# A nanobody against a SnoaL-like protein

The target is a SnoaL-like domain-containing protein from the Terrabacteria group.

Target sequence: MTLSYAAGHDLLDALVEARMRYDGDAFTALFAEEAQVSLDPFTAPLTGHNALRAYLLEAAEAERHYDLAVERHWVSGDTVLAAWHASWTRRTDESKVRQAGFLAAEVGGDGRIVRLRLWTVTREPLAG

Starting nanobody: EVQLVESGGGLVQPGGSLRLSCAASGFYFSWRSMSWVRQAPGKGLEWVSYISTGSVNINYADSVKGRFTISRDNSKNTLYLQMNSLRAEDTASYYCARSFGADEEFDVWGQGTLVTVSS

Predicted complex (target, then binder):
């Protein structure tokens, strides 16, 4: 399957909208039933809609003032690629977390994500 | 070509109102968080207000809370600042800025629009 540039844009728009609102129904609808989501290359992926909903619930409990932006995107065959950044206040200690990263979203024949991979750099405050 | 163009500045009496607009082009406006930043004559930059993607998070500087309202219309690629109960200390050039990353980092700026609050 070859995605259009516009289809890649629309997928990312929906992904950002759902993530920003912690909307489990809208979020999981973008993924195949058995989709795999790798939050980093060294950790076992989240698999399936139940794991994705659990991830969003955990995120909502940990984050305040979550902000997510997409800087630009590319489309290569069945894969949407994007550079993005995010920030939030960590609820446990009120520190500001800053992330920037890259994603690759492989899309199946029905237009849903079958595999999402993230590469993330997190900026923490320096020790005093 | 990425551009932000502000409009709506002018001369107004204390207690008056103005609405600033910022027209965005050359990027996907709906994907980006935006801010208004101002600079009073002879002073440094002061962050005024912030609005996130999807208008989920909105924040104001203490100096403008209750008087200014930030909004966006993604269908028109336009950012707004409604300024009410204007004071002499609100006199400044007002800039629309596209946020990059967290906290007061901006990668694209407009030219500014001058607001003068004077009797």
């Amino acid at each position: 399957m070859t995605l259009s540039y516009a289809a890649g844009h629309d997928l990312l728009d929906a992904l950002v909208e759902a993530r920003m609102r912690y909307d489990g129904d809208a979020f999981t609808a973008l993924f195949a039933e058995e989709a795999q989501v790798s939050l980093d290359p060294f950790t076992a992926p989240l698999t399936g809609h139940n794991a994705l909903r659990a991830y969003l619930l955990e995120a909502a409990e940990a984050e305040r003032h979550y902000d997510l932006a997409v800087e630009r995107h590319w489309v290569s065959g069945d894969t949407v690629l994007a550079a993005w950044h995010a920030s939030w206040t960590r609820r446990t200690d009120e520190s500001k977390v800053r992330q920037a990263g890259f994603l690759a979203a492989e899309v199946g024949g029905d237009g849903r994500i079958v595999r999402l991979r993230l590469w993330t750099v997190t900026r923490e405050p320096l020790a005093g | 070509e990425v551009q932000l163009v502000e409009s709506g500045g002018g001369l107004v009496q204390p207690g008056g109102s103005l609405r600033l607009s910022c027209a965005a082009s050359g990027f996907y406006f709906s994907w980006r968080s935006m801010s208004w930043v101002r600079q009073a004559p002879g002073k440094g930059l002061e962050w005024v207000s912030y609005i996130s993607t999807g208008s989920v998070n909105i924040n104001y500087a203490d100096s403008v809370k209750g008087r200014f309202t930030i909004s966006r219309d993604n269908s028109k690629n336009t950012l707004y600042l409604q300024m009410n109960s204007l004071r002499a200390e609100d006199t400044a050039s007002y800039y629309c800025a596209r946020s990059f990353g967290a906290d007061e980092e901006f990668d694209v700026w407009g030219q500014g629009t001058l607001v003068t609050v004077s009797s």

The target's site includes a strand running from Asp67 to His73, a helix bearing His9, Leu12 and Asp13, and further strands carrying His85, Ser87, Lys96 and Arg98.

All structures and binding outcomes here are computed, not measured. Numbering is sequential along each chain, not by an antibody scheme. Substituted residues belong to the binder and their contact partners to the target. Each design modifies the best so far, called the reference.

## Around the target's Asp67

Ser33Arg+Ser52Asp replaces a CDR1 serine that hydrogen-bonds to Asp67 and a CDR2 serine that grazes Met20 and Asp67. In the modelled complex, this variant is predicted to bind more favorably than the start and becomes the reference. The pose shifts, and Arg33 forms a salt bridge with Asp67, lies against Ala69 and His85, and hydrogen-bonds to Ser87. These gains may outweigh placing Asp52 beside the like-charged Asp67.

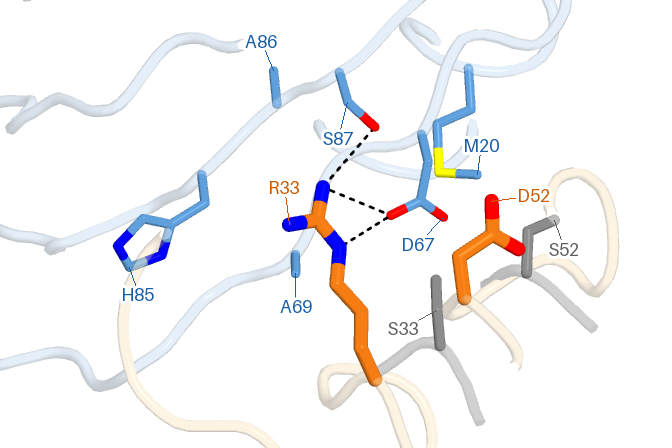
Ser33Arg+Ser52Asp, with old side chains gray, new ones orange, and target residues including Asp67 and Ser87 blue. The close-ups each come from a single predicted structure, whose polar contacts are dashed; the text counts only contacts that most of the models share.

Arg33Ser+Phe100Glu removes that arginine and a CDR3 ring resting on Glu71. Relative to the reference, it greatly weakens the predicted association. No reliable pose emerges; losing the salt bridge and bringing an acid toward Glu71 could both contribute.

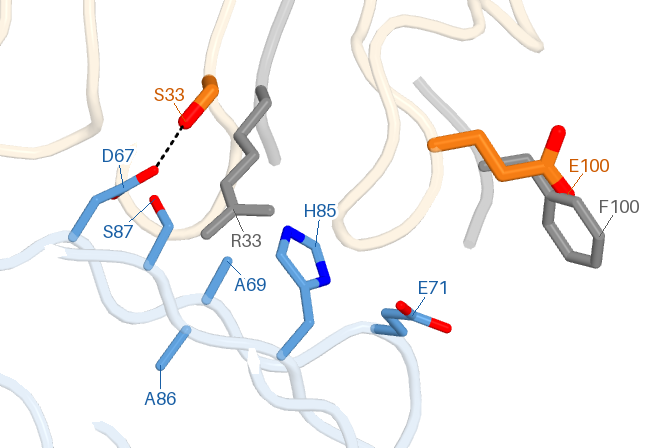
Arg33Ser+Phe100Glu with target Asp67, Glu71 and Ser87.

## The His9 and His65 edges of the site

Tyr28Ser+Val56Ala shrinks a CDR1 residue lying against Tyr5 and His9 and a CDR2 residue touching His65. Once it is introduced, the nanobody becomes a tighter predicted binder, and both substitutions are kept. Ser28 hydrogen-bonds to His9, Ala56 still meets His65, and binder Asn57 gains a hydrogen bond to Lys96. Smaller side chains may let the loops settle better.

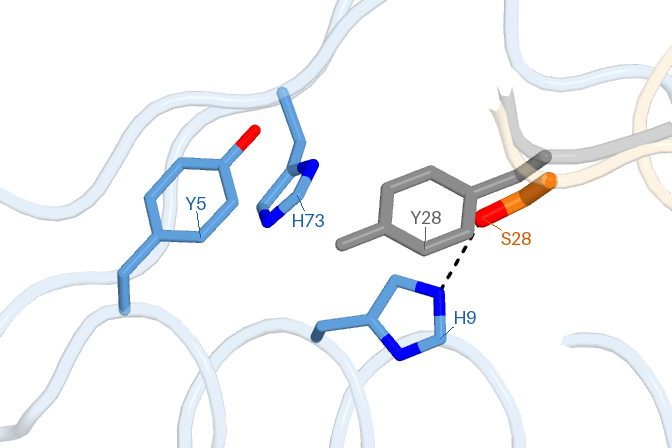
Tyr28Ser with target Tyr5, His9 and His73.

Ser28Tyr+Arg32Lys changes the serine bonded to His9 and a CDR1 arginine that leans on Glu71 and bonds to its backbone. The computed verdict is essentially unchanged binding, so the reference stays. Tyr28 rests on His9, while Lys32 bonds to the backbones of Val70 and Glu71. The substitutions may each be neutral, or may cancel.

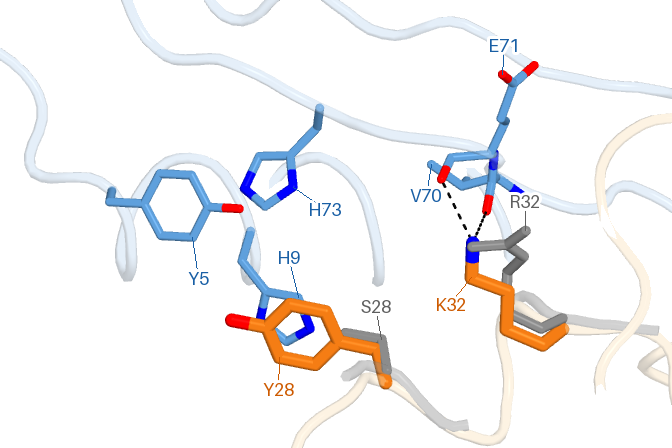
Ser28Tyr+Arg32Lys with target His9, Val70 and Glu71.

Ser30Pro+Asn57Lys alters a CDR1 serine that brushes Asp13 and a CDR2 asparagine bonded to Lys96 and the His65 backbone. Relative to the reference, it makes a far poorer predicted binder. Its placement is uncertain: proline may distort CDR1, and lysine may repel Lys96.

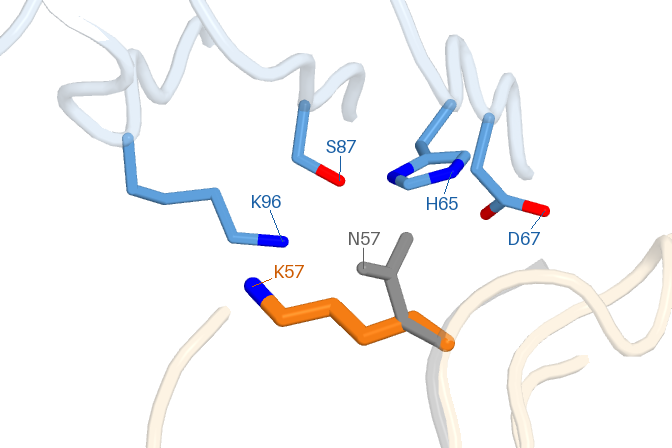
Asn57Lys laid onto the reference pose, with target His65 and Lys96.

## CDR1 and its neighboring loops

Arg33Lys+Thr53Lys changes two residues that contact Asp67 and Ala69, the arginine also reaching Ser87. Afterward, the binder is predicted to hold on much more loosely than the reference does. No dependable pose is found. Lysine may fail to reproduce arginine's spread of hydrogen bonds, and may be too long for position 53 in CDR2.

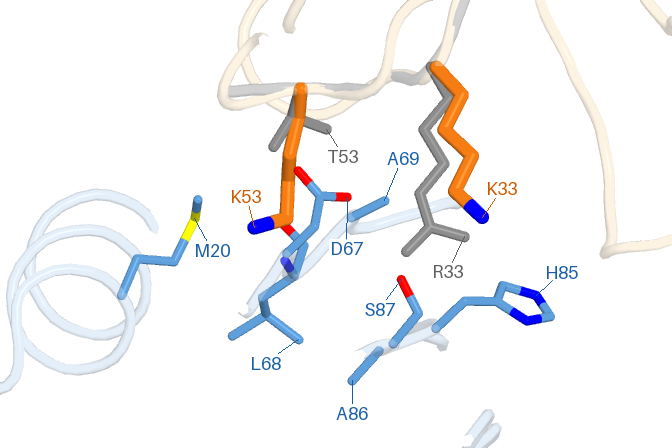
Arg33Lys+Thr53Lys laid onto the reference pose, with target Asp67, Ala69 and Ser87.

Ser28Tyr+Trp31Phe replaces the serine bonded to His9 and a tryptophan nestled among His9, Leu12, Asp13, Val70 and His73. The variant is predicted to bind far less favorably than the reference, without a settled pose. Since Tyr28 is tolerated in earlier designs, suspicion falls on phenylalanine, which is smaller than tryptophan and cannot supply its hydrogen bond to Asp13.

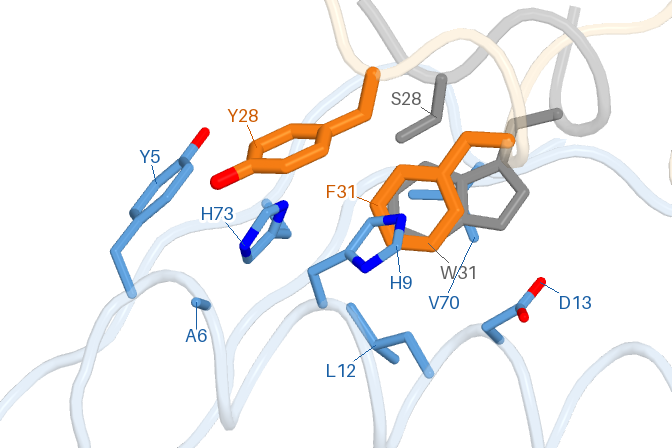
Ser28Tyr+Trp31Phe with target His9, Leu12, Asp13 and Val70.

Ser30Lys+Arg33Tyr exchanges the serine near Asp13 and the arginine paired with Asp67. It sharply weakens the modelled association relative to the reference. Yet Lys30 forms salt bridges with Asp13 and Glu17, and Tyr33 hydrogen-bonds to Asp67 and contacts Ala69 and His85. New charge pairs on the helix apparently cannot replace the one on the strand.

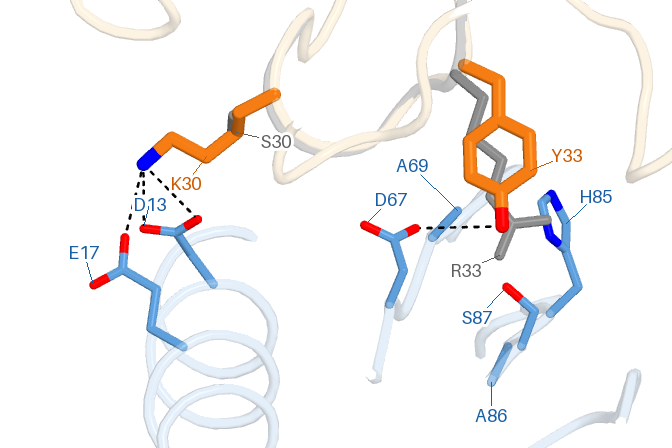
Ser30Lys+Arg33Tyr with target Asp13, Glu17 and Asp67.

Ser28Glu+Asp103Ser changes the serine bonded to His9 and a CDR3 aspartate paired with Arg98. With these substitutions, the nanobody becomes a much weaker predicted binder. The pose is unresolved, but Ser103 cannot keep the salt bridge, and Glu28 may be repelled by Asp13.

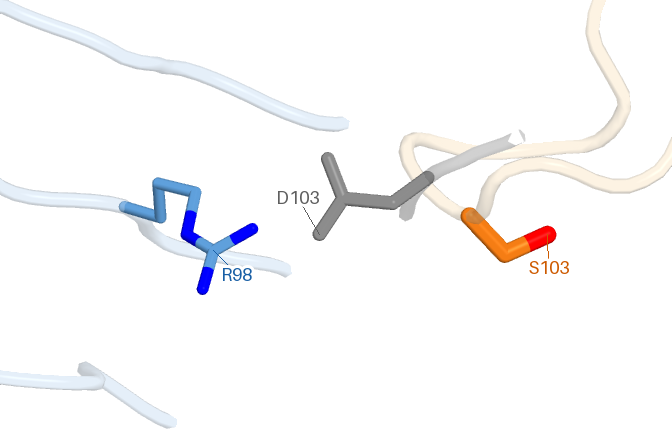
Asp103Ser laid onto the reference pose, with target Arg98.

Trp31Val+Phe100Asn removes the indole between the target's helix and strand, along with the ring on Glu71. The computed verdict is greatly reduced binding, with no trustworthy pose. Valine probably cannot fill the tryptophan's space, although Asn100 may also contribute.

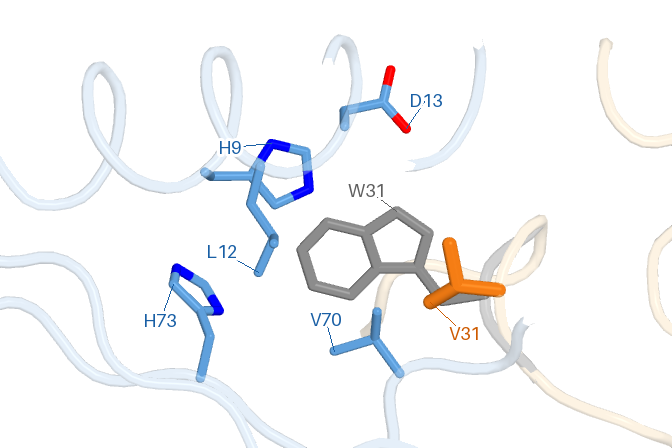
Trp31Val laid onto the reference pose, with target His9, Leu12 and Val70.

Ser28Gly+Arg32Gln replaces the hydrogen-bond partners of His9 and the Glu71 backbone. Relative to the reference, it yields a much poorer predicted binder that cannot be placed reliably. Glycine may loosen the loop, while glutamine gives up a positive charge beside acidic Glu71.

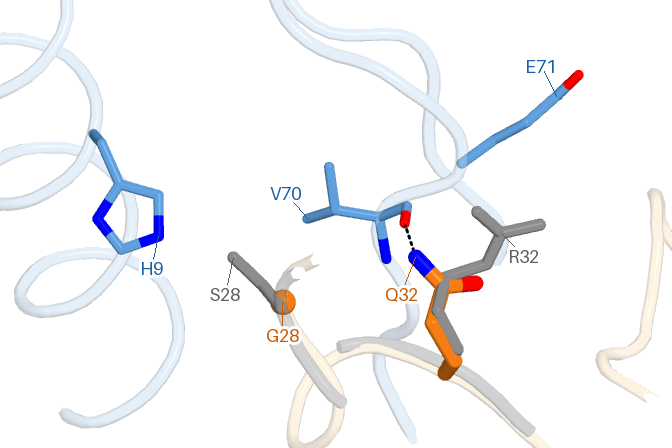
Ser28Gly+Arg32Gln with target His9, Val70 and Glu71.

Trp31Val+Asp52Ser changes the tryptophan spanning His9 and Val70 and the aspartate pressed against Asp67. The binder is then expected to grip far more loosely than the reference does. No clear pose results, suggesting that any relief of charge repulsion cannot offset the lost packing.

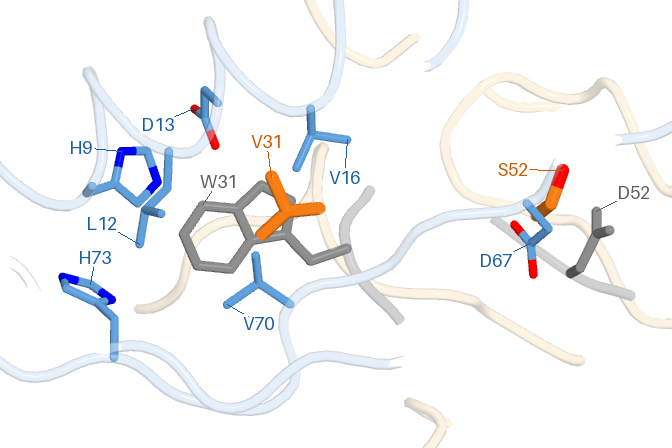
Trp31Val+Asp52Ser with target His9, Asp67 and Val70.

Arg32Lys+Phe100Tyr alters two residues resting on Glu71. This variant is predicted to bind more favorably than the reference and takes its place. Lys32 again bonds to the Val70 and Glu71 backbones, while Tyr100 only skims Glu71. The extra backbone bond may help, but it also appears in the neutral Ser28Tyr+Arg32Lys design, so contacts do not fully explain the gain.

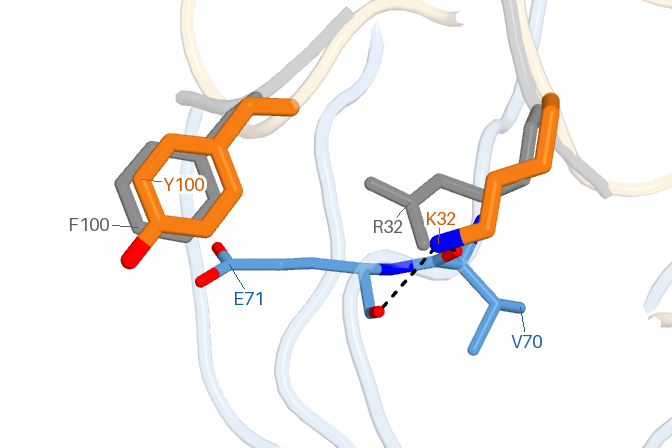
Arg32Lys+Phe100Tyr with target Val70 and Glu71.

## CDR2 and the target's strands

Arg33Ser+Asp52Ser restores the original serines at two positions contacting Asp67. Relative to the new reference, it greatly weakens the predicted association. Ser52 hydrogen-bonds to Asp67, but Ser33 makes no lasting contact, and binder Thr53 loses its packing and backbone bond to Asp67. The Arg33 and Asp52 pair may help organize this region.

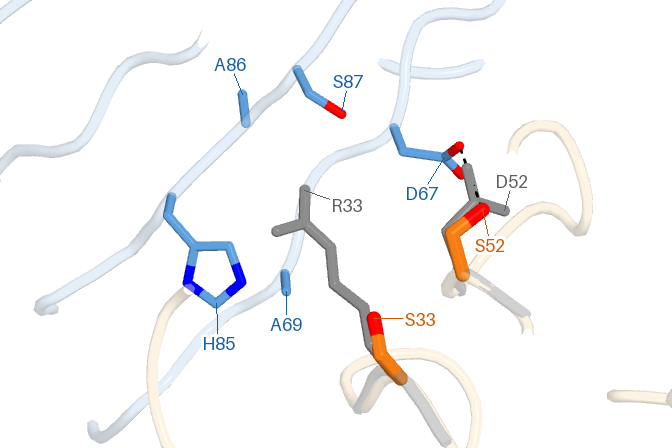
Arg33Ser+Asp52Ser with target Asp67, Ala69 and Ser87.

Trp31Tyr+Thr53Val replaces the tryptophan bonded to Asp13 and a threonine bonded to Asp67 and the Leu68 backbone. Once it is introduced, the nanobody becomes a far weaker predicted binder, with no convincing pose. Valine lacks threonine's hydroxyl, and tyrosine may fit the indole's site poorly.

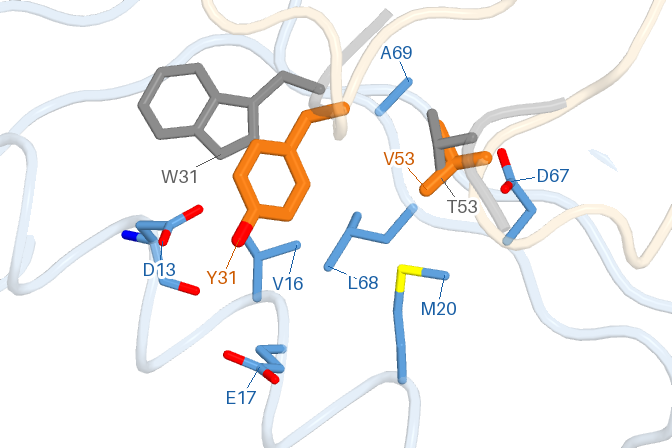
Trp31Tyr+Thr53Val laid onto the reference pose, with target Asp13, Asp67 and Leu68.

Ser28Lys+Thr53Ser changes the serine at His9 and the threonine lying against Asp67 and Ala69. The modelled verdict is sharply reduced binding. Lys28 pairs with Asp13 and Ser53 keeps the threonine's hydrogen bonds, but binder Arg33 moves its salt bridge from Asp67 to Glu71 and loses Ser87. That rearrangement may be the main cost.

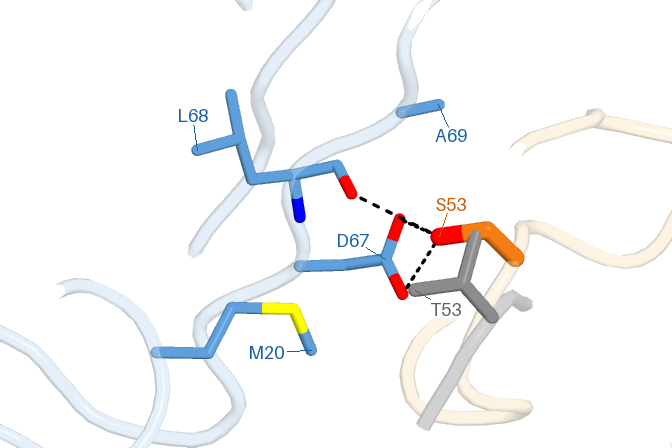
Thr53Ser with target Asp67, Leu68 and Ala69.

Ala56Gly+Gly101Thr alters the alanine against His65 and a CDR3 glycine that grazes Glu71 and His85. Relative to the reference, it makes a poorer predicted binder. Thr101 settles against His85, but Gly56 scarcely reaches His65 and binder Asn57 loses its bond to Lys96. Losses in CDR2 seem to outweigh gains in CDR3.

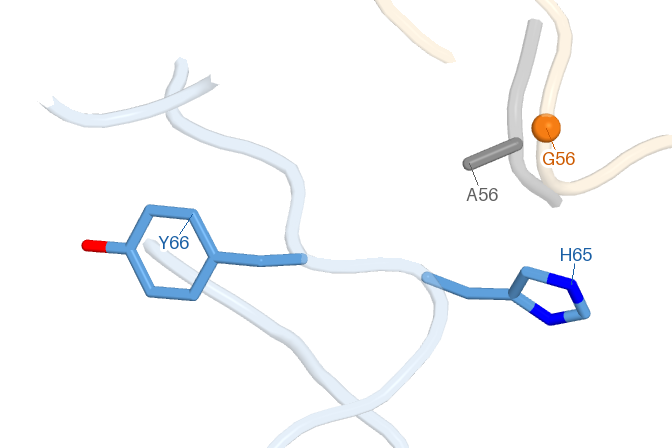
Ala56Gly with target His65 and Tyr66.

Arg33Lys+Ala102Asp replaces the arginine linking Asp67 and Ser87 and a CDR3 alanine lightly touching Arg98. Afterward, the binder is predicted to hold on far more loosely than the reference does, and its pose is undetermined. Although Asp102 could in principle pair with Arg98, it may disturb CDR3, and lysine may again be an inadequate stand-in for arginine.

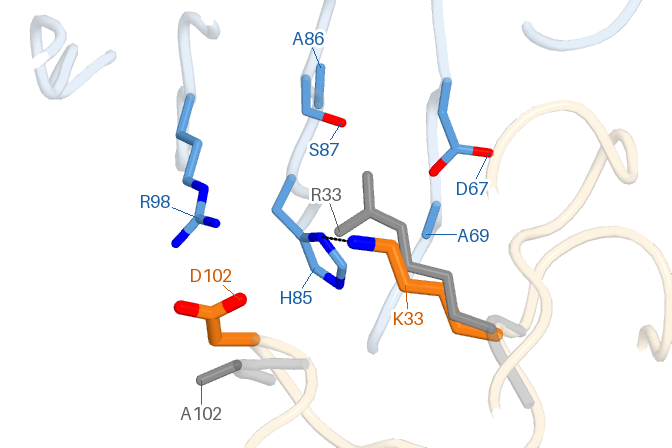
Arg33Lys+Ala102Asp with target Asp67, Ser87 and Arg98.

## The whole interface

The best design carries Tyr28Ser+Arg32Lys+Ser33Arg+Ser52Asp+Val56Ala+Phe100Tyr. It is predicted to bind far better than the start, with a confidently modelled interface.

Final sequence: EVQLVESGGGLVQPGGSLRLSCAASGFSFSWKRMSWVRQAPGKGLEWVSYIDTGSANINYADSVKGRFTISRDNSKNTLYLQMNSLRAEDTASYYCARSYGADEEFDVWGQGTLVTVSS

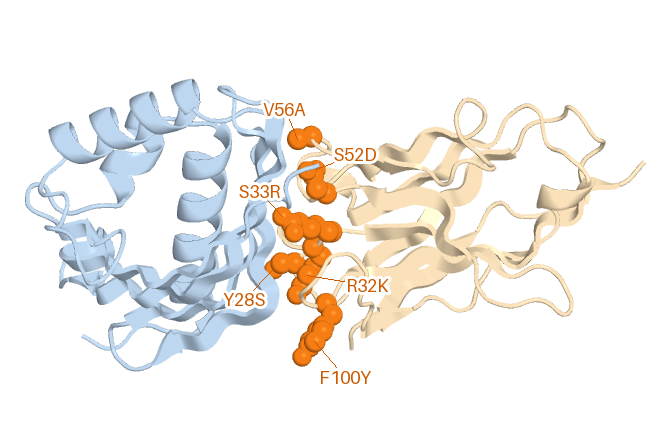
The final complex, with the target pale blue, the binder pale orange and side chains that differ from the start as orange spheres.

The predictions favor an interface carried by CDR1 and CDR2. Binder Trp31 supplies a large ring between helix and strand, Arg33 links target Asp67 and Ser87, and Thr53 offers a hydroxyl to the strand bearing Asp67. Asp52 accompanies Arg33 despite its charge, while Lys32 donates hydrogen bonds to the target's backbone. At the edges, the favored binder has small residues at 28 and 56, a neutral amide at 57 and an aromatic ring at 100.

The predictions disfavor shrinking Trp31, replacing Arg33 even with lysine, and adding salt bridges to the target's helix at the expense of the one to Asp67. Because every design changes two residues, these preferences at single positions remain inferences.